# Antibody design against a ClTI-1-like trypsin inhibitor

A tryptophan, the only one in the sequence, marked one edge of the site on this ClTI-1-like trypsin inhibitor from Galeoidea. The rest was an aspartate-bearing helix and a proline-rich loop. All structures and binding effects described here were predicted by computation, and none was measured.

Target: MGTVRTAPNYSSDEEPDCDDFPDLPVCPMFTKRVCGTDGMTYINRCNLCLYNWLNSAKVKIRYNGFCTKTRGEDEFY

Starting antibody Fv: VH: DVQLVESGGGLVQPGGSRKLSCSASGFTGNNVVQHWVRQAPEKGLEWVAYISRTGKKKYYADTVKGRFTISRDDPKNTLFLQMTSLRSEDTAMYYCVRSGWDLSGQLMVFWGQGTTLTVSS VL: DIVMTQATSSVPVTPGESVSISCRSSKSLYNEYYGIRLYWFLQRPGQSPQLLIYRVSNRASGVPDRFSGSGSGTAFTLTISRLEAEDVGVYYCMQDAGYPWTFGAGTKLELK

In silico complex, binder last:
Amino acid sequence: MGTVRTAPNYSSDEEPDCDDFPDLPVCPMFTKRVCGTDGMTYINRCNLCLYNWLNSAKVKIRYNGFCTKTRGEDEFY
Amino acid sequence: DVQLVESGGGLVQPGGSRKLSCSASGFTGNNVVQHWVRQAPEKGLEWVAYISRTGKKKYYADTVKGRFTISRDDPKNTLFLQMTSLRSEDTAMYYCVRSGWDLSGQLMVFWGQGTTLTVSS
Amino acid sequence: DIVMTQATSSVPVTPGESVSISCRSSKSLYNEYYGIRLYWFLQRPGQSPQLLIYRVSNRASGVPDRFSGSGSGTAFTLTISRLEAEDVGVYYCMQDAGYPWTFGAGTKLELK
Repeated sequence: MGTVRTAPNYSSDEEPDCDDFPDLPVCPMFTKRVCGTDGMTYINRCNLCLYNWLNSAKVKIRYNGFCTKTRGEDEFY
Repeated sequence: DVQLVESGGGLVQPGGSRKLSCSASGFTGNNVVQHWVRQAPEKGLEWVAYISRTGKKKYYADTVKGRFTISRDDPKNTLFLQMTSLRSEDTAMYYCVRSGWDLSGQLMVFWGQGTTLTVSS
Repeated sequence: DIVMTQATSSVPVTPGESVSISCRSSKSLYNEYYGIRLYWFLQRPGQSPQLLIYRVSNRASGVPDRFSGSGSGTAFTLTISRLEAEDVGVYYCMQDAGYPWTFGAGTKLELK
């Protein structure tokens, strides 16, 4: 519990560009999932930005979609 | 209590330059977006410029694009509007505006008192 | 640009009456991310504008409940019930659904 949320950042991680969301903490309701560098799946990029704001965190986008799991839970296209 | 105070207006000749400032007190924090809005004498409101929370995104009305530059100095809690190539139609009261959400989820919008720019020969 | 139209420029009013102010947009103000982005501001004589209503119908902090907003699509209304003398001034609608942000020309309420 929790170790995934402190994973180190990699050079390929994408900045979430939170200036796209001028109304934070109010986020849009649509679903376009991203996997954060903390190992958590966010409903959309705005919600990752909200997490960063509320927690003074610096989570980046590892990749789009659900965070993948090992063994048998591979991400499907 | 939040107060916004504009300064730097006054009389300027056409083609001239001027830098407006807006100082905030009573703190609204750095997590706000900011605007300049102007009002020509006996006229309505016209949005002029926008700057994002980080300062990385800036937008301008077509009537000022290429002539005006918005900027912010968050350590000094100050917003700027650098104006060049001024025209008589730029004559107006200029307001700074801060917008953000408070902890209760309410939208808060603060307007300054305004500073008057007159562009005249 | 999205044109905001307030067809009535001035309305003479009497304290105690109910008044409605209309605003129309040249395009839908619906933003699929944030809903309908329509705002109302009041500018009292000699003062800076102040926010009354955001996102069509939400009252800003400290705004009395005699102010209400409604509408959808391209047609919006601000209603003031039991108008008070301090409610005189110029009312502007505004949109931030698209850049540039645009205001209506204003509707002035003035005592008869």

Numbering is sequential along each chain. Antibody residues are labelled heavy-chain or light-chain, and all others belong to the target. The starting Fv served as the current lead until a design outranked it.

## CDR-H2 and its neighbours

Heavy-chain Arg53 to Asn with Thr54 to Met gave lower predicted affinity. The arginine had hydrogen-bonded to the backbone of Cys18, Phe21 and Pro22 and rested on Leu24, while the threonine had hydrogen-bonded to Asp19. The mutant could not be docked reliably, but asparagine may have been too short to keep the arginine's contacts.

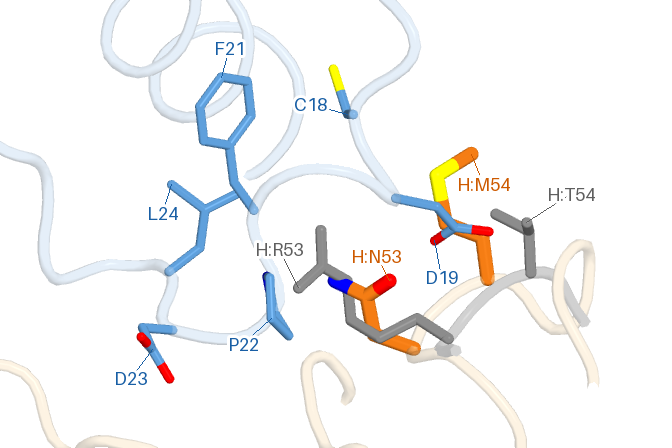
Heavy-chain Arg53 to Asn and Thr54 to Met near Asp19 and Pro22, with old side chains gray, new ones orange and target residues blue. Each close-up shows one of several predicted models, with close polar atoms joined by dashes; some don't hold up in repeat predictions, and the text doesn't count them.

Heavy-chain Gly29 to Asn and Lys56 to Tyr left predicted affinity about the same. The glycine had made no consistent contact and the lysine had only grazed Asp19, so there was probably little to lose. The new binding geometry was uncertain.

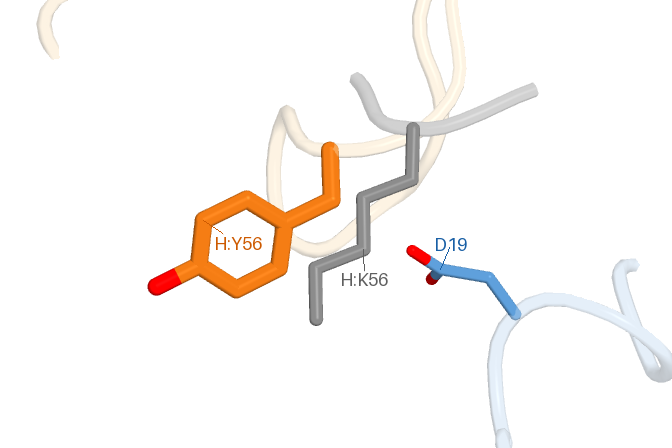
Heavy-chain Lys56 to Tyr beside Asp19.

Predicted affinity was also essentially unchanged by heavy-chain Thr54 to Met with Gly55 to Asn. Methionine gave up the threonine's side-chain hydrogen bond to Asp19, kept the backbone one and packed against Cys18 and Asp19. The asparagine, like the glycine, hardly met Asp19. Heavy-chain Arg53 and Lys56 gained backbone bonds to that aspartate, while heavy-chain Trp101 left Pro25. The threonine hydroxyl therefore seemed dispensable.

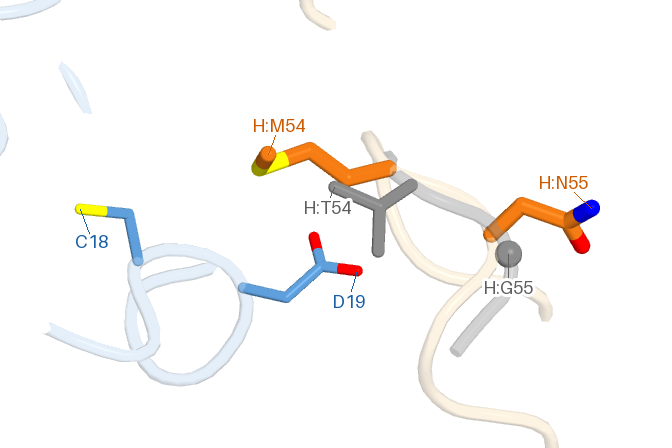
Heavy-chain Thr54 to Met and Gly55 to Asn beside Cys18 and Asp19.

A design combining heavy-chain Asn31 to Asp, Tyr50 to Leu and Arg53 to Gln was expected to be a weaker binder. The asparagine had lain against Trp53 and the tyrosine had brushed Pro22. No dependable structure emerged, though adding an acid and removing a base may have suited this acidic site poorly.

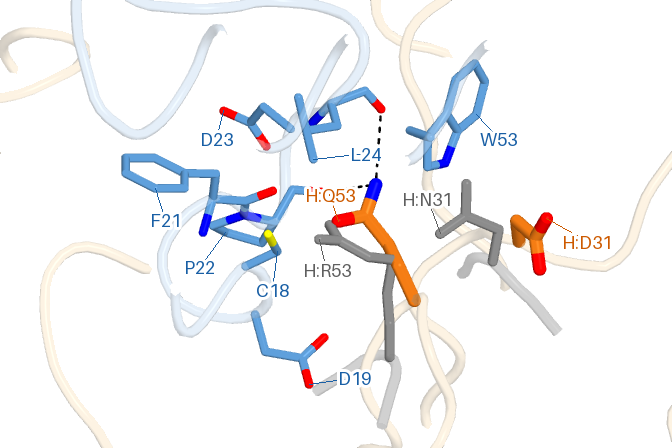
Heavy-chain Arg53 to Gln and Asn31 to Asp with Asp19, Leu24 and Trp53.

Heavy-chain Ser52 to Asn plus Arg53 to Lys was expected to reduce affinity. The serine had hydrogen-bonded to Asp19 and packed against it. The mutant's placement was unresolved, but retaining the positive charge was apparently not enough to preserve this pair's fit.

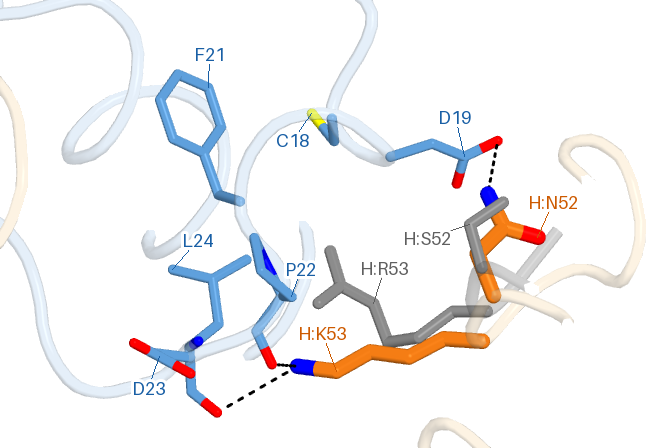
Heavy-chain Arg53 to Lys and Ser52 to Asn near Asp19, Phe21 and Pro22.

## The acidic patch

With heavy-chain Asn31 to Tyr and Lys57 to Ser, plus light-chain Arg37 to Tyr, predicted affinity was lower. The lysine had formed a salt bridge with Asp20, and the arginine another with Asp23. Neutral replacements could supply neither, a plausible cost, although the uncertain model left the tyrosine's effect near Trp53 unknown.

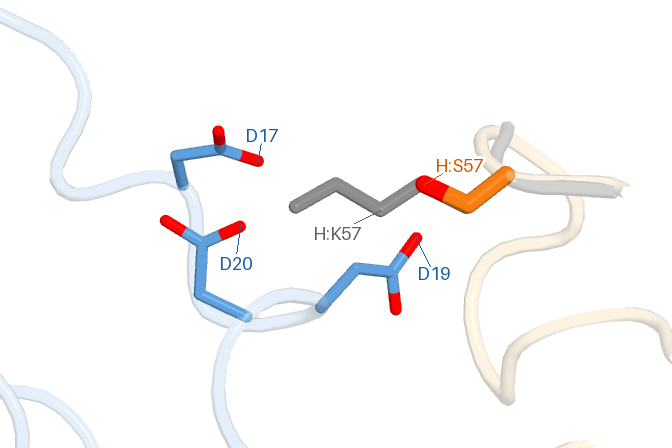
Heavy-chain Lys57 to Ser, overlaid on the earlier design's pose, near Asp17, Asp19 and Asp20.

Heavy-chain Gly55 to Val and Lys56 to Asp yielded an expected weaker binder. Both original residues had only skimmed Asp19, and no clear binding mode was found. A branched valine could have strained the loop, or the new carboxylate could have repelled the target's aspartates.

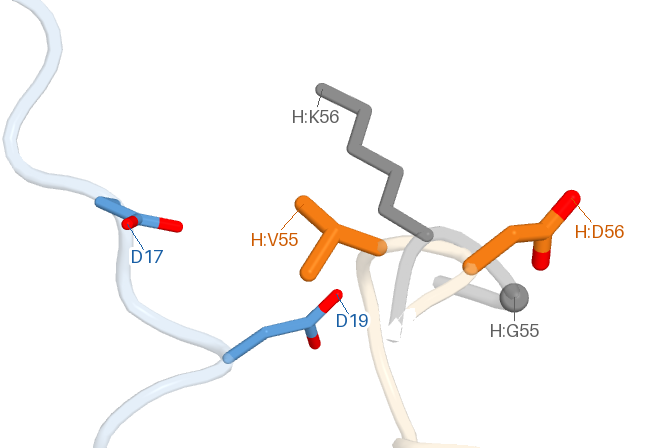
Heavy-chain Gly55 to Val and Lys56 to Asp, overlaid on the earlier design's pose, near Asp17 and Asp19.

Heavy-chain Arg53 to Trp, together with light-chain Tyr34 to Asp and Arg55 to Gly, was expected to reduce affinity. The tyrosine had covered Asp23, Val26, Cys27 and Pro28, and the light-chain arginine had paired with Asp23. The new contacts could not be established, but trading an aromatic ring for an acid so near Asp23 was a likely liability.

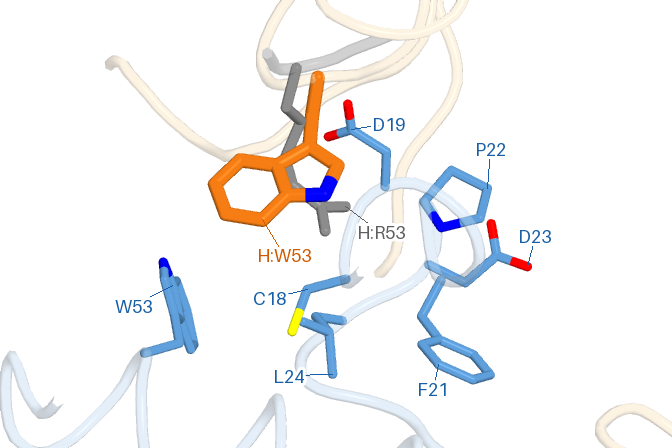
Heavy-chain Arg53 to Trp with Asp19, Pro22, Leu24 and Trp53.

Predicted affinity was lower for heavy-chain Ser52 to Tyr with light-chain Arg55 to Ser. These mutations removed the serine that bonded to Asp19 and an arginine that paired with Asp23. Tyrosine may have crowded the serine's small space, though no trustworthy structure confirmed this.

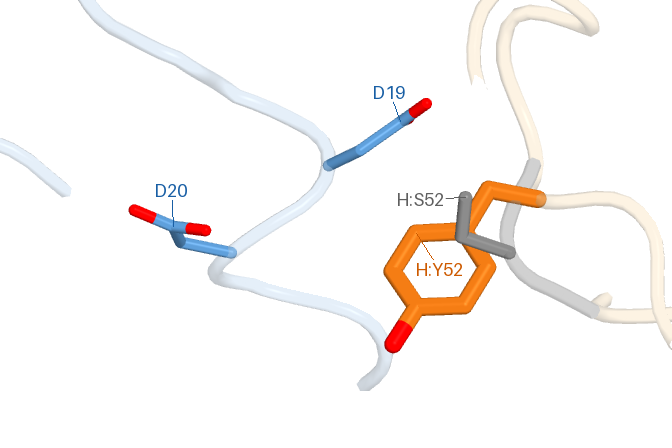
Heavy-chain Ser52 to Tyr beside Asp19 and Asp20.

## The surface around Leu24, Pro25 and Trp53

Heavy-chain Asn31 to Leu, Arg53 to His and Trp101 to Tyr gave much higher predicted affinity, and this design became the current lead. Where asparagine had met only Trp53, leucine also packed against Leu24 and Pro25. Histidine gave up the arginine's hydrogen bonds and touched the target only lightly. Tyrosine kept the tryptophan's contacts with Asp23 and Val26 but not Pro25, and light-chain Arg55 lost its salt bridge to Asp23.

Better filling of the nonpolar patch was a plausible explanation, though no mutation was tested alone. Evidently, neither the heavy-chain arginine nor that salt bridge was indispensable.

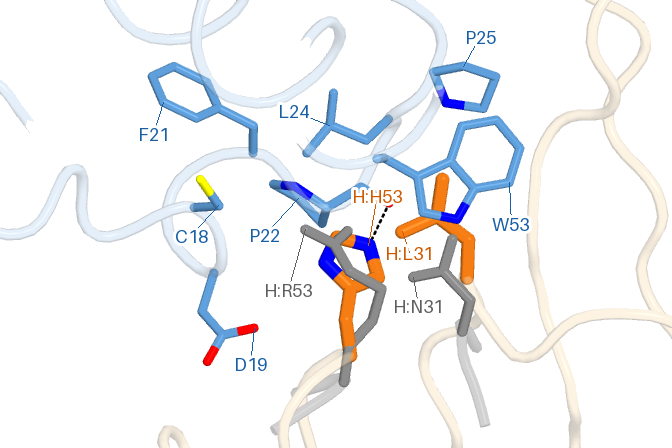
Heavy-chain Arg53 to His and Asn31 to Leu with Asp19, Leu24, Pro25 and Trp53.

From this lead, heavy-chain Leu31 to Thr, Tyr50 to Phe and Leu103 to Phe produced an expected far weaker binder. Both leucines had packed on Pro25 and Trp53, while the tyrosine had little contact with Pro22. The complex was poorly defined, but a smaller polar residue and a rigid ring may have matched the patch less well than the leucines.

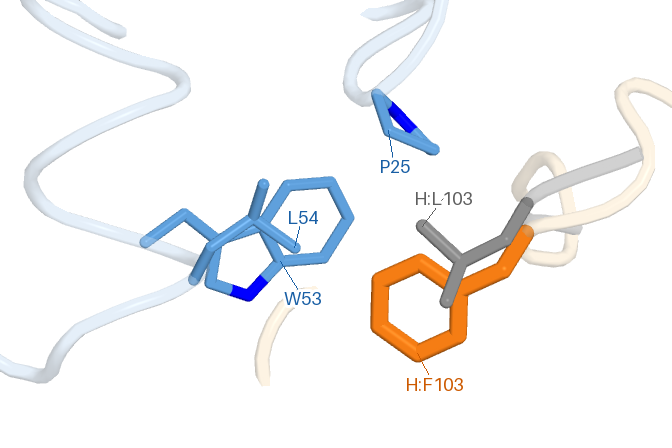
Heavy-chain Leu103 to Phe beside Pro25, Trp53 and Leu54.

## The cradle around Asp19

Heavy-chain Thr54 to Tyr with Lys56 to Tyr was expected to enhance affinity, and both mutations were carried forward. The ring replacing threonine packed on Cys18 and Asp19, and only the backbone hydrogen bond remained at that position. The other tyrosine turned a glancing contact with Asp19 into packing and a backbone bond, and heavy-chain Gly55 gained a backbone bond too.

The loop thus appeared to cradle the carboxylate with its main-chain amides. Similar contacts in the methionine design had brought no predicted gain, nor had the earlier design with Lys56 to Tyr, so the benefit may have depended on the combination or the new background.

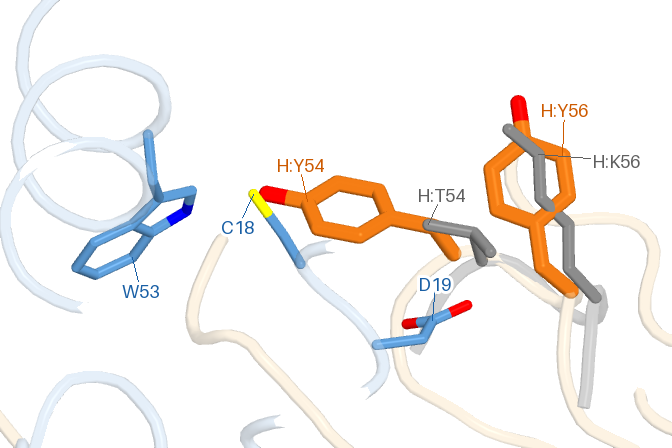
Heavy-chain Thr54 to Tyr and Lys56 to Tyr with Cys18, Asp19 and Trp53.

Predicted affinity was much lower after heavy-chain Asn30 to Trp, His53 to Pro and Gly55 to Arg. In the current lead, the histidine and glycine both bonded to Asp19 through their backbones, the histidine also engaged Pro22, and the asparagine just reached Trp53. Proline has no amide hydrogen to donate and could have broken the cradle, although the mutant's structure remained unsettled.

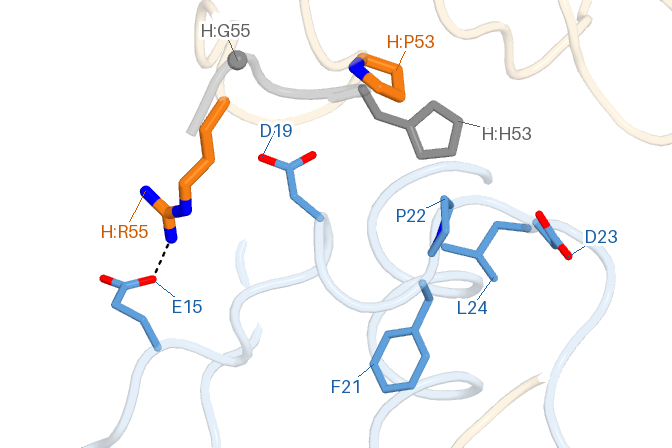
Heavy-chain His53 to Pro and Gly55 to Arg near Asp19, Pro22 and Leu24.

Heavy-chain Leu31 to Val, Ser52 to Thr and Tyr101 to Leu were together expected to reduce affinity sharply. The original residues had contacted Leu24 and Trp53, Asp19, and Asp23 and Val26, respectively. No reliable model showed what replaced those contacts. Modest changes in shape may have added up across these separate parts of the site.

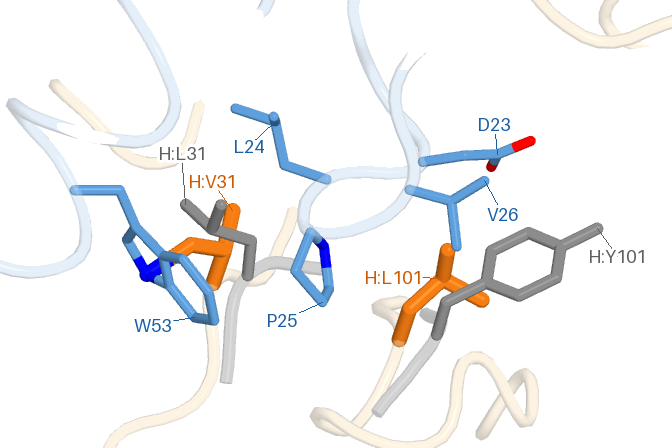
Heavy-chain Tyr101 to Leu and Leu31 to Val with Asp23, Leu24, Val26 and Trp53.

## The proline-rich loop and the rim

Heavy-chain Gly29 to Ala and Val33 to Ala lowered predicted affinity. The glycine had brushed Trp53 and the valine had packed against Pro22, whereas neither alanine kept a steady contact. Shortening the valine probably left the proline ring less well covered.

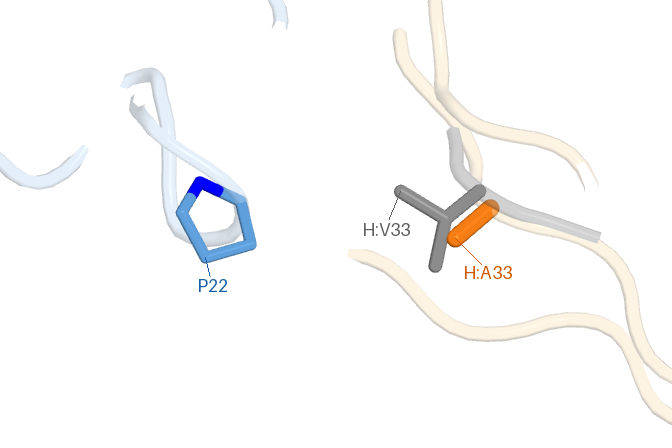
Heavy-chain Val33 to Ala beside Pro22.

Heavy-chain Gly29 to Asn with light-chain Tyr30 to Leu was expected to make a stronger binder, which became the current lead. The mutated residues' contacts did not explain this: asparagine grazed Trp53 as glycine had, and neither light-chain residue touched the target consistently. Elsewhere, heavy-chain Leu31 regained Pro25, heavy-chain His53 packed on Leu24, and light-chain Tyr34 gained Pro22 as heavy-chain Val33 lost it. The effect may have been indirect, through repositioning of the loops.

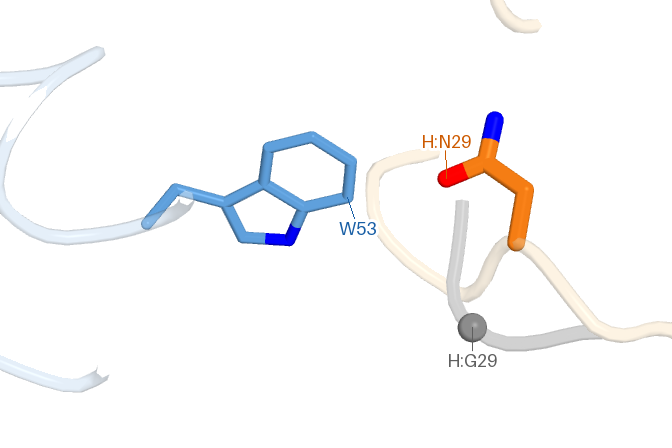
Heavy-chain Gly29 to Asn beside Trp53.

For heavy-chain His53 to Lys with Asp102 to Trp, predicted affinity was far lower. Lysine kept the histidine's bonds to Asp19 and the Leu24 backbone and added one to the Pro22 backbone, but stopped packing on Leu24. The aspartate had scarcely touched Pro25, whereas tryptophan packed on Asp23 and Val26 and bonded to the Asp23 backbone. Light-chain Tyr33 and Tyr34 both reached Phe21, and the latter bonded to the Val26 backbone.

Meanwhile, heavy-chain Leu31 lost Pro25, heavy-chain Gly55 lost its bond to Asp19, and heavy-chain Tyr101 left Asp23. The new contacts seemed to come at the expense of a better-fitting arrangement.

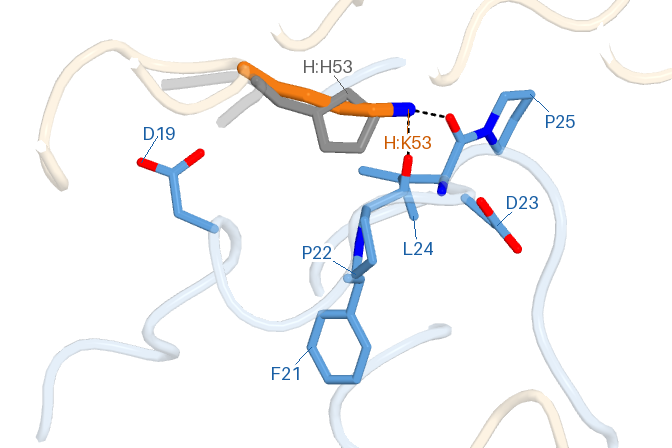
Heavy-chain His53 to Lys with Asp19, Pro22, Leu24 and Pro25.

## The assembled interface

The best design carried heavy-chain Gly29 to Asn, Asn31 to Leu, Arg53 to His, Thr54 to Tyr, Lys56 to Tyr and Trp101 to Tyr, plus light-chain Tyr30 to Leu. Its interface was modelled with confidence, and its predicted affinity was far higher than that of the starting Fv.

Final Fv: VH: DVQLVESGGGLVQPGGSRKLSCSASGFTNNLVVQHWVRQAPEKGLEWVAYISHYGYKKYYADTVKGRFTISRDDPKNTLFLQMTSLRSEDTAMYYCVRSGYDLSGQLMVFWGQGTTLTVSS VL: DIVMTQATSSVPVTPGESVSISCRSSKSLLNEYYGIRLYWFLQRPGQSPQLLIYRVSNRASGVPDRFSGSGSGTAFTLTISRLEAEDVGVYYCMQDAGYPWTFGAGTKLELK

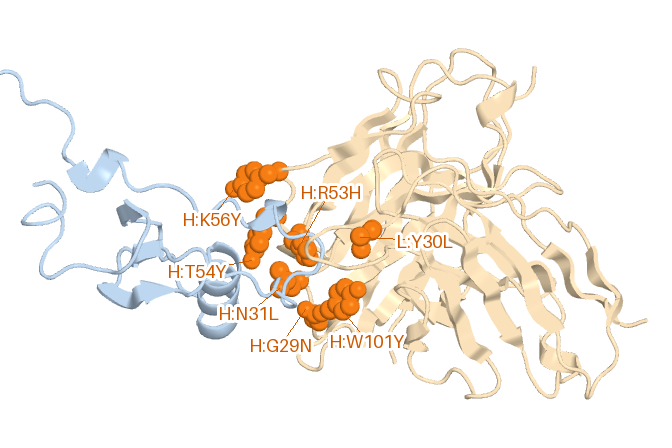
The whole final complex, with the target pale blue, the antibody pale orange and side chains that differ from the start as orange spheres.

Because mutations always came in groups, the preferences at single positions remained inferences. At Asp19, the predictions favored a small hydroxyl from heavy-chain Ser52 and backbone hydrogen bonds from heavy-chain His53 through Tyr56, with a compact histidine against Pro22 and Leu24, tyrosines for packing and glycine between them. Heavy-chain Lys57 and light-chain Arg37 supplied positive partners for Asp20 and Asp23.

On the nonpolar surface, the predictions favored heavy-chain Leu31 against Leu24, Pro25 and Trp53, and heavy-chain Leu103 against Pro25 and Leu54. Aromatic rings covered the rest of the loop: heavy-chain Tyr101 on Asp23 and Val26, light-chain Tyr34 on Pro22, Asp23 and Pro28, and light-chain Tyr33 on Pro28 and Phe30.

The predictions disfavored designs that added acids near the target's aspartates, removed the Asp20 and Asp23 salt bridges together, enlarged heavy-chain Ser52 or shortened heavy-chain Leu31. Designs with proline in the Asp19 cradle, or with lysine at heavy-chain position 53, also had lower predicted affinity, even when added bulk in CDR-H3 made new contacts.